Interviewer: The target is a hemerythrin-like domain-containing protein from Rhodanobacter denitrificans, with this sequence: MKLTALLRDQHVRMHRLLAEVQQLGIRKEAGRERLRQLRALIVEHLRHEDAEFYPALQRNAATQELAHTYANEMRQLSAEILGFFDTWQHGGDTLAFGRHYGRLLGLLNRRWAGEEIRLYPAYDQHCRRSDAA

The starting design is an 84-residue minibinder: SELSEDEQIKAILKEAYAKIGRELAEQMDEGLKLPEFTDEDFERLSKVFEEKMKQLKEFAGEDSPEAKEIKKLMEKVKEKKAAQ

In silico complex, binder last:
């Protein structure tokens, strides 16, 4: 199984959880539980990226500058994700949540689209070891 | 006071998805400048764009400028694939 296939599958699961959080809201415990599940999945995703994905891109001359830019953004994004969870894990004002959620949604979607459009193809082209199947 | 809380949330989400659409269009345009795409890359790119278009239609509207831009860029992806 390709690493980028795993990472894309995680994106699909994150989008599903986001949709559930959006529909349920944070007034319901079910919505807050989805928020916690989303946080856990994002942390797992970042761990896979840090452990395998970014090191491979950084070792390759064709992709190392692109990887450097995205890795720096990911570190900053992690802090914003944790802050979002910490702010809303116990509920709060629905309109304030909506505004913060909209900003987070924008950040995540921009990142994931950039990865799927640019970064994952670059990995598959230059860094994926041919298992010479 | 004229808008319910739910209506206000919907307006917030509409704005968020419009912004996502504009940013996606920028990334699509940048991605089209990459020198090499496999058939697999074109399939995945098309799937990403189709999913985002579906979300954009639901929350920002089908005639939004963002939806029109993304549709134009999806056509460019097909043209790039066809140019062999």
């Amino acid at each position: 199984m390709k690493l980028t296939a795993l990472l894309r599958d995680q994106h699909v699961r994150m989008h599903r959880l986001l949709a559930e959080v959006q529909q349920l809201g944070i007034r319901k415990e079910a919505g807050r539980e989805r928020l916690r599940q989303l946080r856990a999945l994002i942390v797992e995703h970042l761990r896979h990226e840090d452990a395998e994905f970014y090191p491979a891109l950084q070792r390759n001359a064709a992709t190392q500058e692109l990887a450097h830019t995205y890795a720096n953004e990911m570190r900053q994004l992690s802090a914003e994700i944790l802050g979002f969870f910490d702010t809303w894990q116990h509920g709060g004002d629905t309109l304030a949540f909506g505004r913060h959620y909209g900003r987070l949604l924008g950040l995540l979607n921009r990142r994931w689209a950039g990865e799927e459009i640019r970064l994952y193809p670059a990995y598959d082209q230059h860094c994926r070891r041919s298992d010479a199947a | 006071s004229e808008l319910s809380e739910d209506e206000q949330i919907k307006a917030i989400l509409k704005e968020a998805y419009a912004k996502i659409g504009r940013e996606l269009a920028e990334q699509m345009d940048e991605g089209l400048k990459l020198p090499e795409f496999t058939d697999e890359d074109f399939e995945r790119l098309s799937k990403v764009f189709e999913e985002k278009m579906k979300q954009l239609k639901e929350f920002a509207g089908e005639d939004s400028p963002e939806a029109k831009e993304i549709k134009k860029l999806m056509e460019k992806v097909k043209e790039k694939k066809a140019a062999q």

Where do they meet?

Designer: The binder's first helix lies along a helical stretch of the target from Thr94 to Ala113, while a loop and the second helix reach toward the target's Ile117, Arg118 and Pro121. All structures and binding effects here are computed estimates, untested by experiment. Each mutant is compared with the parent, the best design so far.

Interviewer: What happens with Glu5Gln + Ala16Leu in the binder?

Designer: Glu5 forms a salt bridge with the target's Arg27 and rests against Thr94 and Leu95, while Ala16 sits on the target's Gly102. The pair is computed to be strongly unfavorable, and no reliable binding pose emerges. Lost charge or added bulk could be responsible.

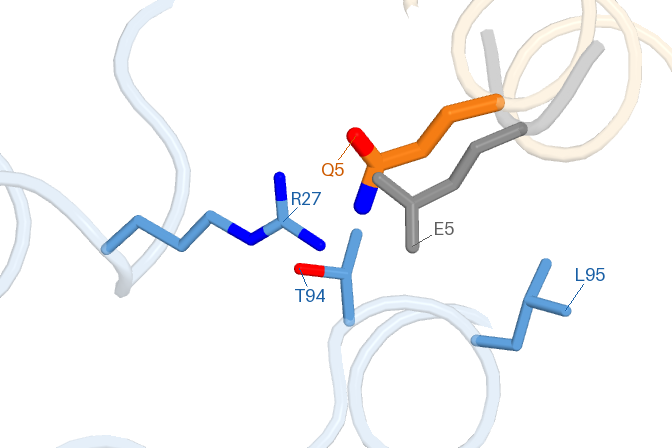
Glu5Gln laid onto the parent's pose near target Arg27, Thr94 and Leu95, with the old side chain gray, the new one orange and target residues blue. Each close-up shows one of several predicted models, with close polar atoms joined by dashes; the text counts only contacts that most of the models share.

Interviewer: And Glu5Ala + Glu40Asp?

Designer: Besides Glu5's bridge to Arg27, this involves Glu40, in the second helix, which pairs with the target's Lys2. The computed effect is very unfavorable. Neither replacement keeps a steady contact, plausibly because alanine has no charge and aspartate has less reach.

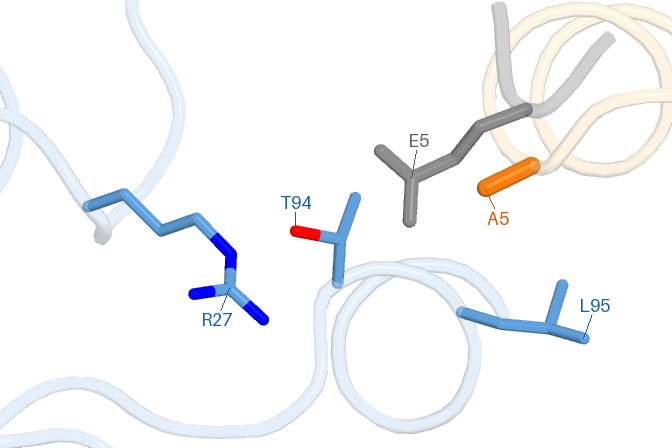
Glu5Ala beside target Arg27, Thr94 and Leu95.

Interviewer: What about Ala16Arg alone?

Designer: It replaces the methyl group on the target's Gly102 with a long, positive side chain. This is computed to be highly unfavorable, with no dependable pose. Nearby target Arg99 and Arg103 might repel it, though there are no contacts to confirm that.

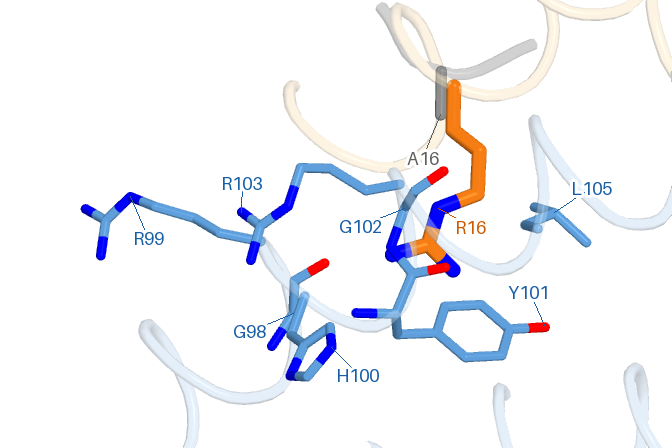
Ala16Arg laid onto the parent's pose, near target Arg99, Gly102 and Arg103.

Interviewer: How does Gln8Ile + Gly31Thr fare?

Designer: Gln8 lies against the target's Leu95, and Gly31, late in the first helix, grazes Ile117 and Arg118. Together the mutations are computed to be strongly unfavorable, leaving the pose uncertain. Both introduce beta-branched residues, which helices accommodate poorly, but the cause is unresolved.

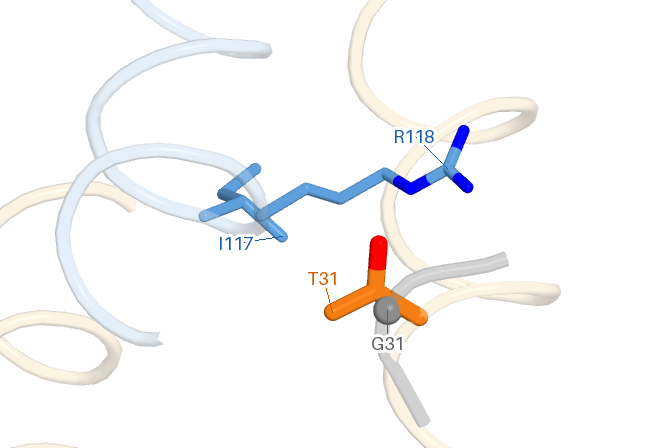
Gly31Thr laid onto the parent's pose, near target Ile117 and Arg118.

Interviewer: What of Ala16Arg + Lys19Glu + Glu36Leu?

Designer: Ala16 sits on Gly102, Lys19 has no steady target partner, and Glu36, in the loop, brushes the target's Gln125. The combination is computed to be favorable and becomes the parent. Arg16 lies on Gly102 and hydrogen-bonds to its backbone. Glu19 and Leu36 make no lasting contact, and Glu40 loses its bridge to Lys2. Since Arg16 alone is unfavorable, one or both companions must matter. Perhaps Glu19, a helical turn away, offsets its charge.

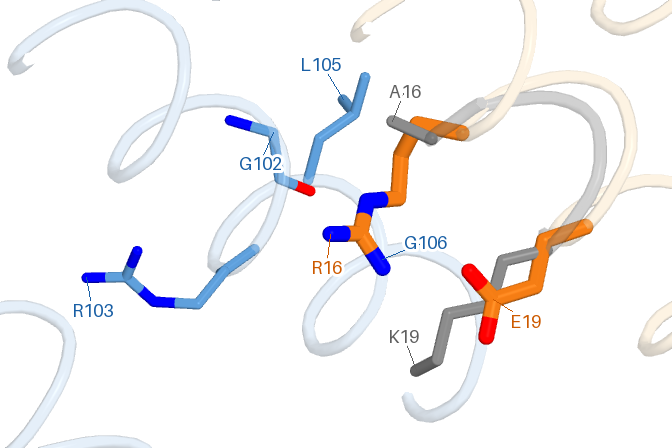
Ala16Arg and Lys19Glu near target Gly102, Arg103, Leu105 and Gly106.

Interviewer: Where does Gln27Met + Lys47Glu lead?

Designer: Gln27 hydrogen-bonds to the backbone of the target's Arg110 and touches Ala113, while Lys47, in the second helix, has no regular contact. This mutant is computed to be favorable, so both mutations carry forward. Met27 keeps the Ala113 contact without the hydrogen bond, and Glu47 stays free. The binder's Glu23 gains a salt bridge to Arg110, and Glu40 regains Lys2. Methionine may suit the small nonpolar patch, or a more negative binder may suit this arginine-rich face.

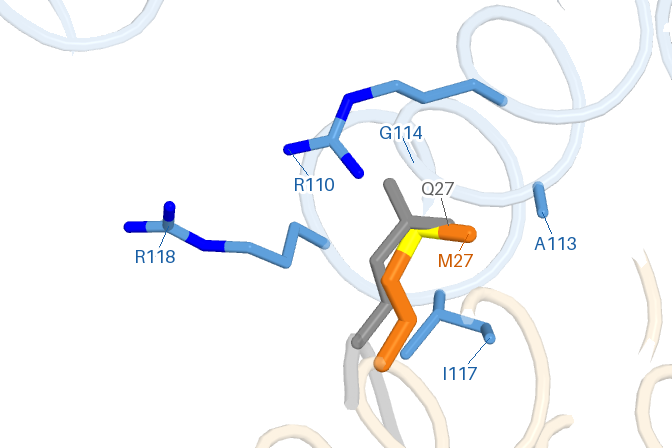
Gln27Met near target Arg110, Ala113 and Ile117.

Interviewer: And Met27Phe?

Designer: Met27 rests on the target's Ala113. Swapping it is computed to be very unfavorable. Phe27 spreads over Arg110, Ala113 and Gly114, and the binder's Glu30 gains a bridge to Arg118, while Glu40 loses one to Arg128. A rigid ring may fit this shallow surface less well than a flexible chain, despite covering more of it.

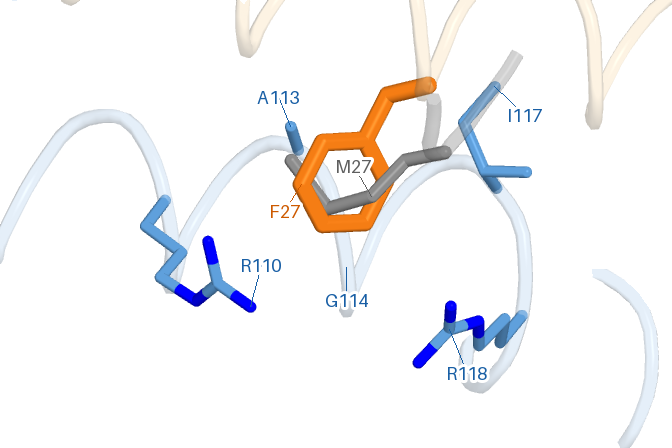
Met27Phe against target Arg110, Ala113 and Gly114.

Interviewer: What does Leu24Ile + Leu34Phe do?

Designer: Leu24 only skims the target's Ala113 and Ile117, and Leu34, in the loop, leans on Arg118. The computed outcome is strongly unfavorable. Ile24 grazes Ala113 and Phe34 still meets Arg118, but the binder shifts. It gains contacts with the target's Asn109, Ile117 and Pro121 and loses salt bridges to Asp124 and Arg128. Either new shape could disturb its seating.

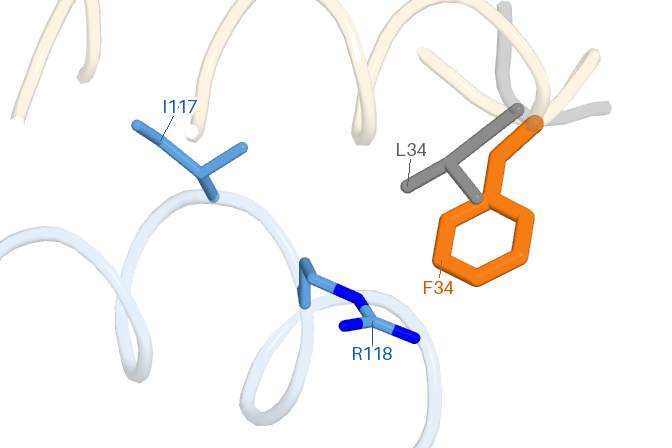
Leu34Phe beside target Ile117 and Arg118.

Interviewer: What about Arg16Glu?

Designer: Arg16 hydrogen-bonds to the backbone of the target's Gly102 and lies against that residue and Arg103. Reversing the charge is computed to be unfavorable. Glu16 still touches Gly102 but loses the other contacts. Glutamate cannot donate a hydrogen bond to a backbone carbonyl, which may explain the cost in this parent.

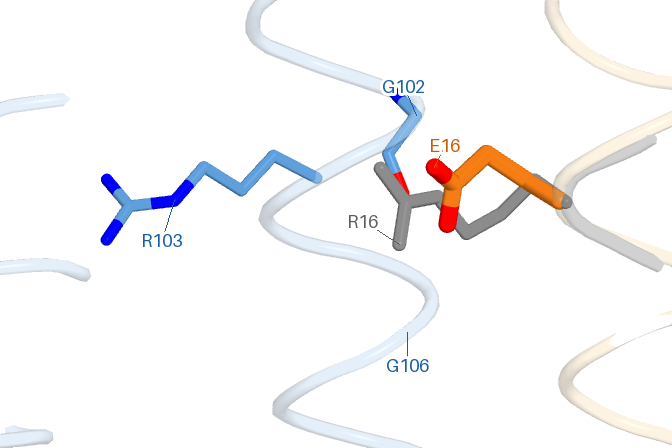
Arg16Glu near target Gly102, Arg103 and Gly106.

Interviewer: And Arg16Leu + Gln55Val?

Designer: Arg16 has those same contacts, and Gln55, in the second helix, touches and hydrogen-bonds to the target's His15. This pair is computed to be highly unfavorable, and no convincing pose appears. Neither new side chain can hydrogen-bond, a plausible cause. Both Leu16 mutants fare badly, though neither isolates the leucine.

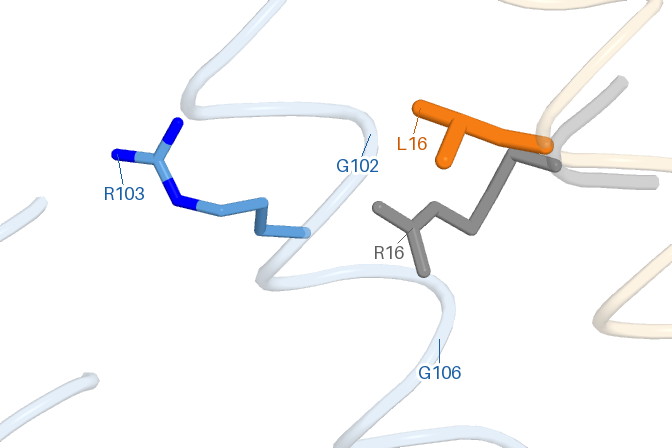
Arg16Leu near target Gly102, Arg103 and Gly106.

Interviewer: How does Asp41Asn turn out?

Designer: Asp41, early in the second helix, has just a glancing contact with the target's Gln125. Removing its charge is computed to be favorable, giving a new parent. Asn41 only brushes Arg8, Glu116 and Pro121, but the pose moves: the binder's Leu36 settles on Gln125, Phe37 on Ile117 and Leu45 on Glu116. Glu40 loses its bridges to Lys2 and Arg128. A neutral residue may let this region approach the target's acidic Glu116 and Asp124, improving packing nearby.

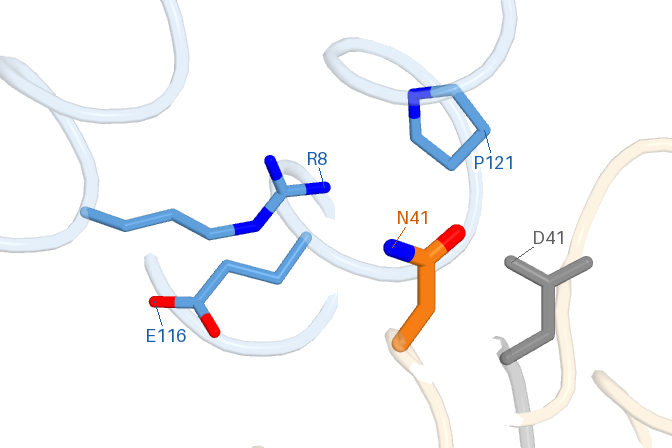
Asp41Asn with the old binder laid onto the new pose, near target Arg8, Glu116 and Pro121.

Interviewer: What happens with Gln55Leu + Lys71Glu?

Designer: Gln55 now grazes the target's Ala19 and Gln22, and Lys71, in the third helix, has no steady partner. The result is computed to be about neutral, so the parent stays. Leu55 only brushes Gln22 and Glu71 remains free, suggesting that neither position contributes much in this pose.

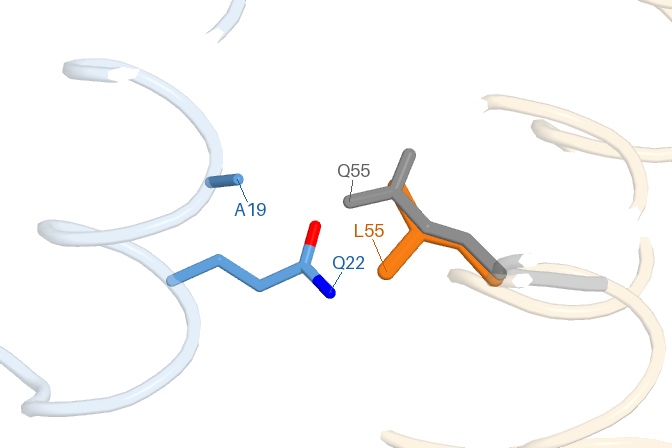
Gln55Leu near target Ala19 and Gln22.

Interviewer: And Ile20Glu + Leu36Phe?

Designer: Ile20 covers the target's Leu105, Gly106 and Asn109, while Leu36 lies on Ala122 and Gln125. These mutations are computed to be very unfavorable. Glu20 hydrogen-bonds to Asn109 but leaves Leu105 and Gly106, and Phe36 adds Pro121. The binder's Tyr17 also loses the target's Gln22, and Arg16 comes close to the like-charged Arg110. I suspect the charge on a nonpolar patch, though the phenylalanine may contribute.

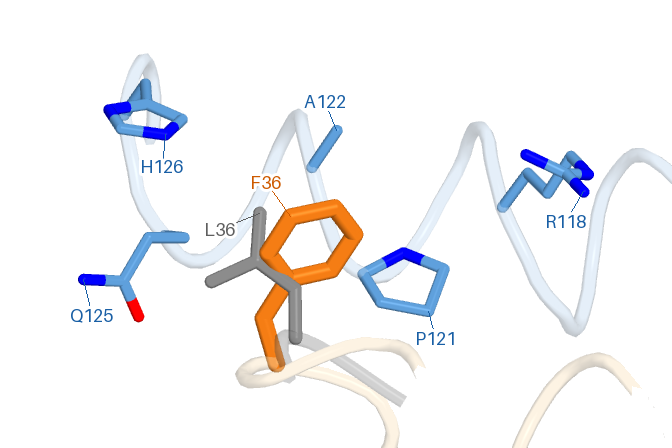
Leu36Phe against target Pro121, Ala122 and Gln125.

Interviewer: What of Glu5Asp + Ile20Arg + Glu23Leu?

Designer: Glu5 now sits near the target's like-charged Asp93, Ile20 covers the Leu105 patch, and Glu23 pairs with Arg110. The set is computed to be strongly unfavorable, without a trustworthy pose. Putting a positive charge near Arg110 while removing its acidic partner could explain that, as could losing Ile20's packing.

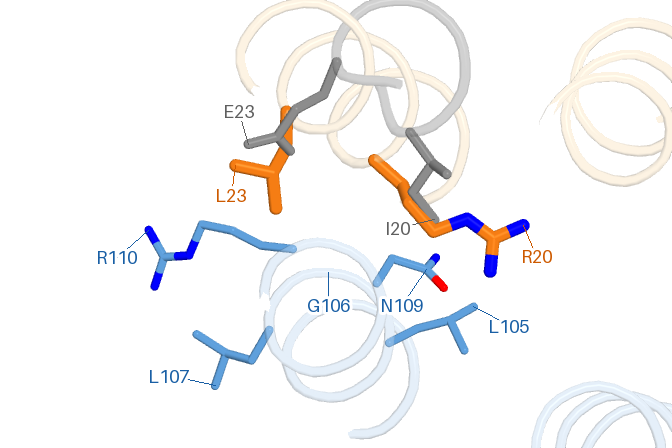
Ile20Arg and Glu23Leu near target Leu105, Gly106, Asn109 and Arg110.

Interviewer: How about Gln8Glu?

Designer: Gln8 rests on the target's Leu95. The computed effect is essentially neutral, and the parent is retained. Glu8 keeps Leu95 and adds a salt bridge to Arg99, while the binder's Glu2 pairs with Arg27. Exposed salt bridges often gain little over contact with water, which may apply here.

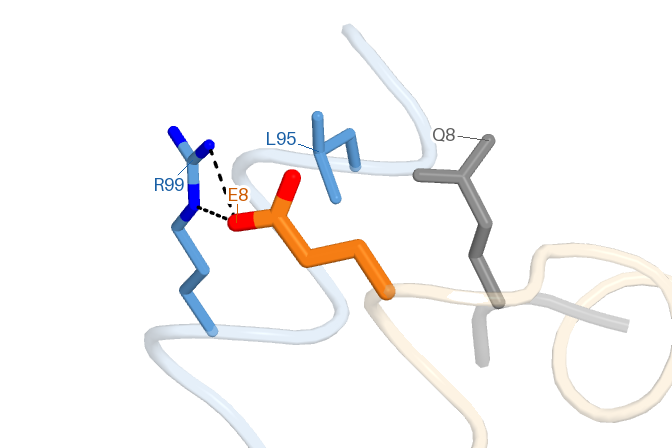
Gln8Glu beside target Leu95 and Arg99.

Interviewer: And Arg16Lys + Tyr17Trp?

Designer: In this parent Arg16 simply lies on the target's Gly102. Tyr17 hydrogen-bonds to Gln22 and presses against it and Leu105. Though conservative, the pair is computed to be highly unfavorable. Lys16 and Trp17 keep the same partners, so the contacts do not explain the loss.

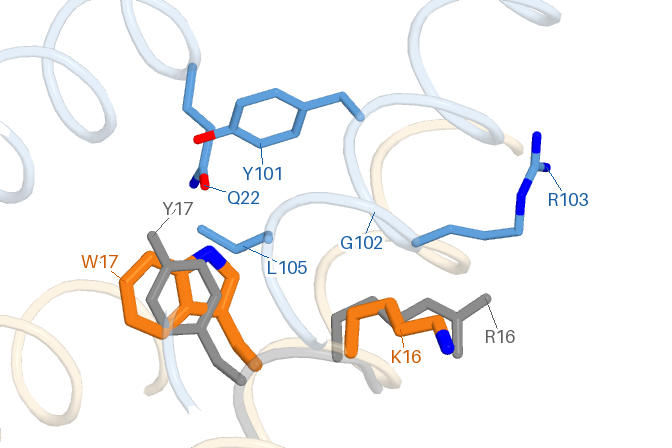
Tyr17Trp and Arg16Lys near target Gln22, Gly102 and Leu105.

Interviewer: What does Met27Ile + Asn41Trp do?

Designer: Met27 lies on the target's Arg110 and Ala113, and Asn41 lightly touches Arg8, Glu116 and Pro121. This is computed to be very unfavorable. Ile27 adds Ile117, and Trp41 rests on Pro121 and hydrogen-bonds to Ile117's backbone. Salt bridges form with the target's Lys2 and Glu116, but the binder's Phe37 loses Ile117 and Leu45 loses Glu116. Either replacement may displace the packing that arrives with Asn41.

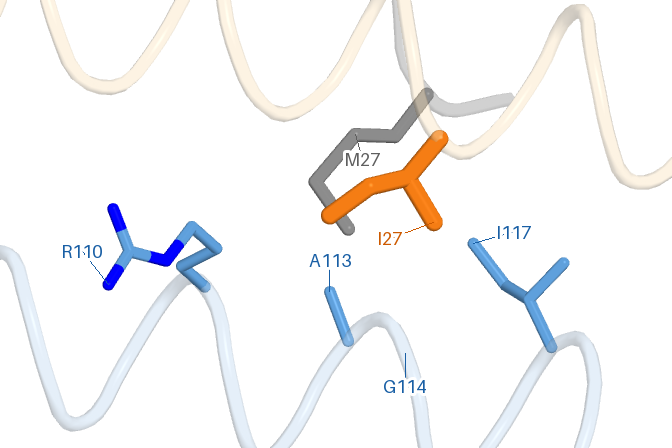
Met27Ile near target Arg110, Ala113 and Ile117.

Interviewer: Which design is best overall?

Designer: The one carrying Ala16Arg + Lys19Glu + Gln27Met + Glu36Leu + Asp41Asn + Lys47Glu. It is computed to be far more favorable than the start, with a confidently predicted interface. Its sequence is: SELSEDEQIKAILKERYAEIGRELAEMMDEGLKLPLFTDENFERLSEVFEEKMKQLKEFAGEDSPEAKEIKKLMEKVKEKKAAQ

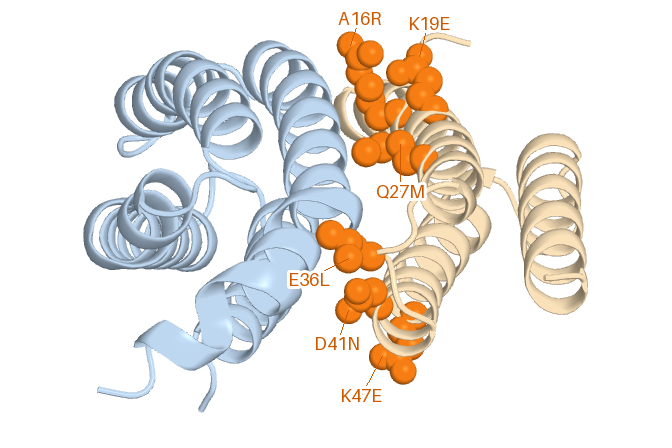
The final complex, with the target pale blue, the binder pale orange and side chains that differ from the start as orange spheres.

Interviewer: So what does this target want from a binder?

Designer: The predictions favor a first helix with nonpolar side chains along the target: Ile9 on Thr94 and Leu95, Ile12 on Arg99, Leu13 on Tyr101, Ile20 on Leu105 and Gly106, and flexible Met27 on Ala113. Among them, Tyr17 hydrogen-bonds to the target's Gln22 and acidic Glu23 pairs with Arg110. Arg16 suits Gly102, but only in a background that includes Glu19 and Leu36.

Beyond that helix, they favor a neutral asparagine at binder position 41, with Leu34 on Arg118, Leu36 on Ala122 and Gln125, and Phe37 and Leu45 on Ile117. The binder's Val48 and Lys52 meet the target's His15.

They argue against phenylalanine at 27 and glutamate at 16. Less certainly, since the mutations come in combination, they discourage charge at 20, leucine at 16 and larger aromatic residues at 17, 34, 36 or 41. An added salt bridge or a wider contact does not by itself improve predicted binding.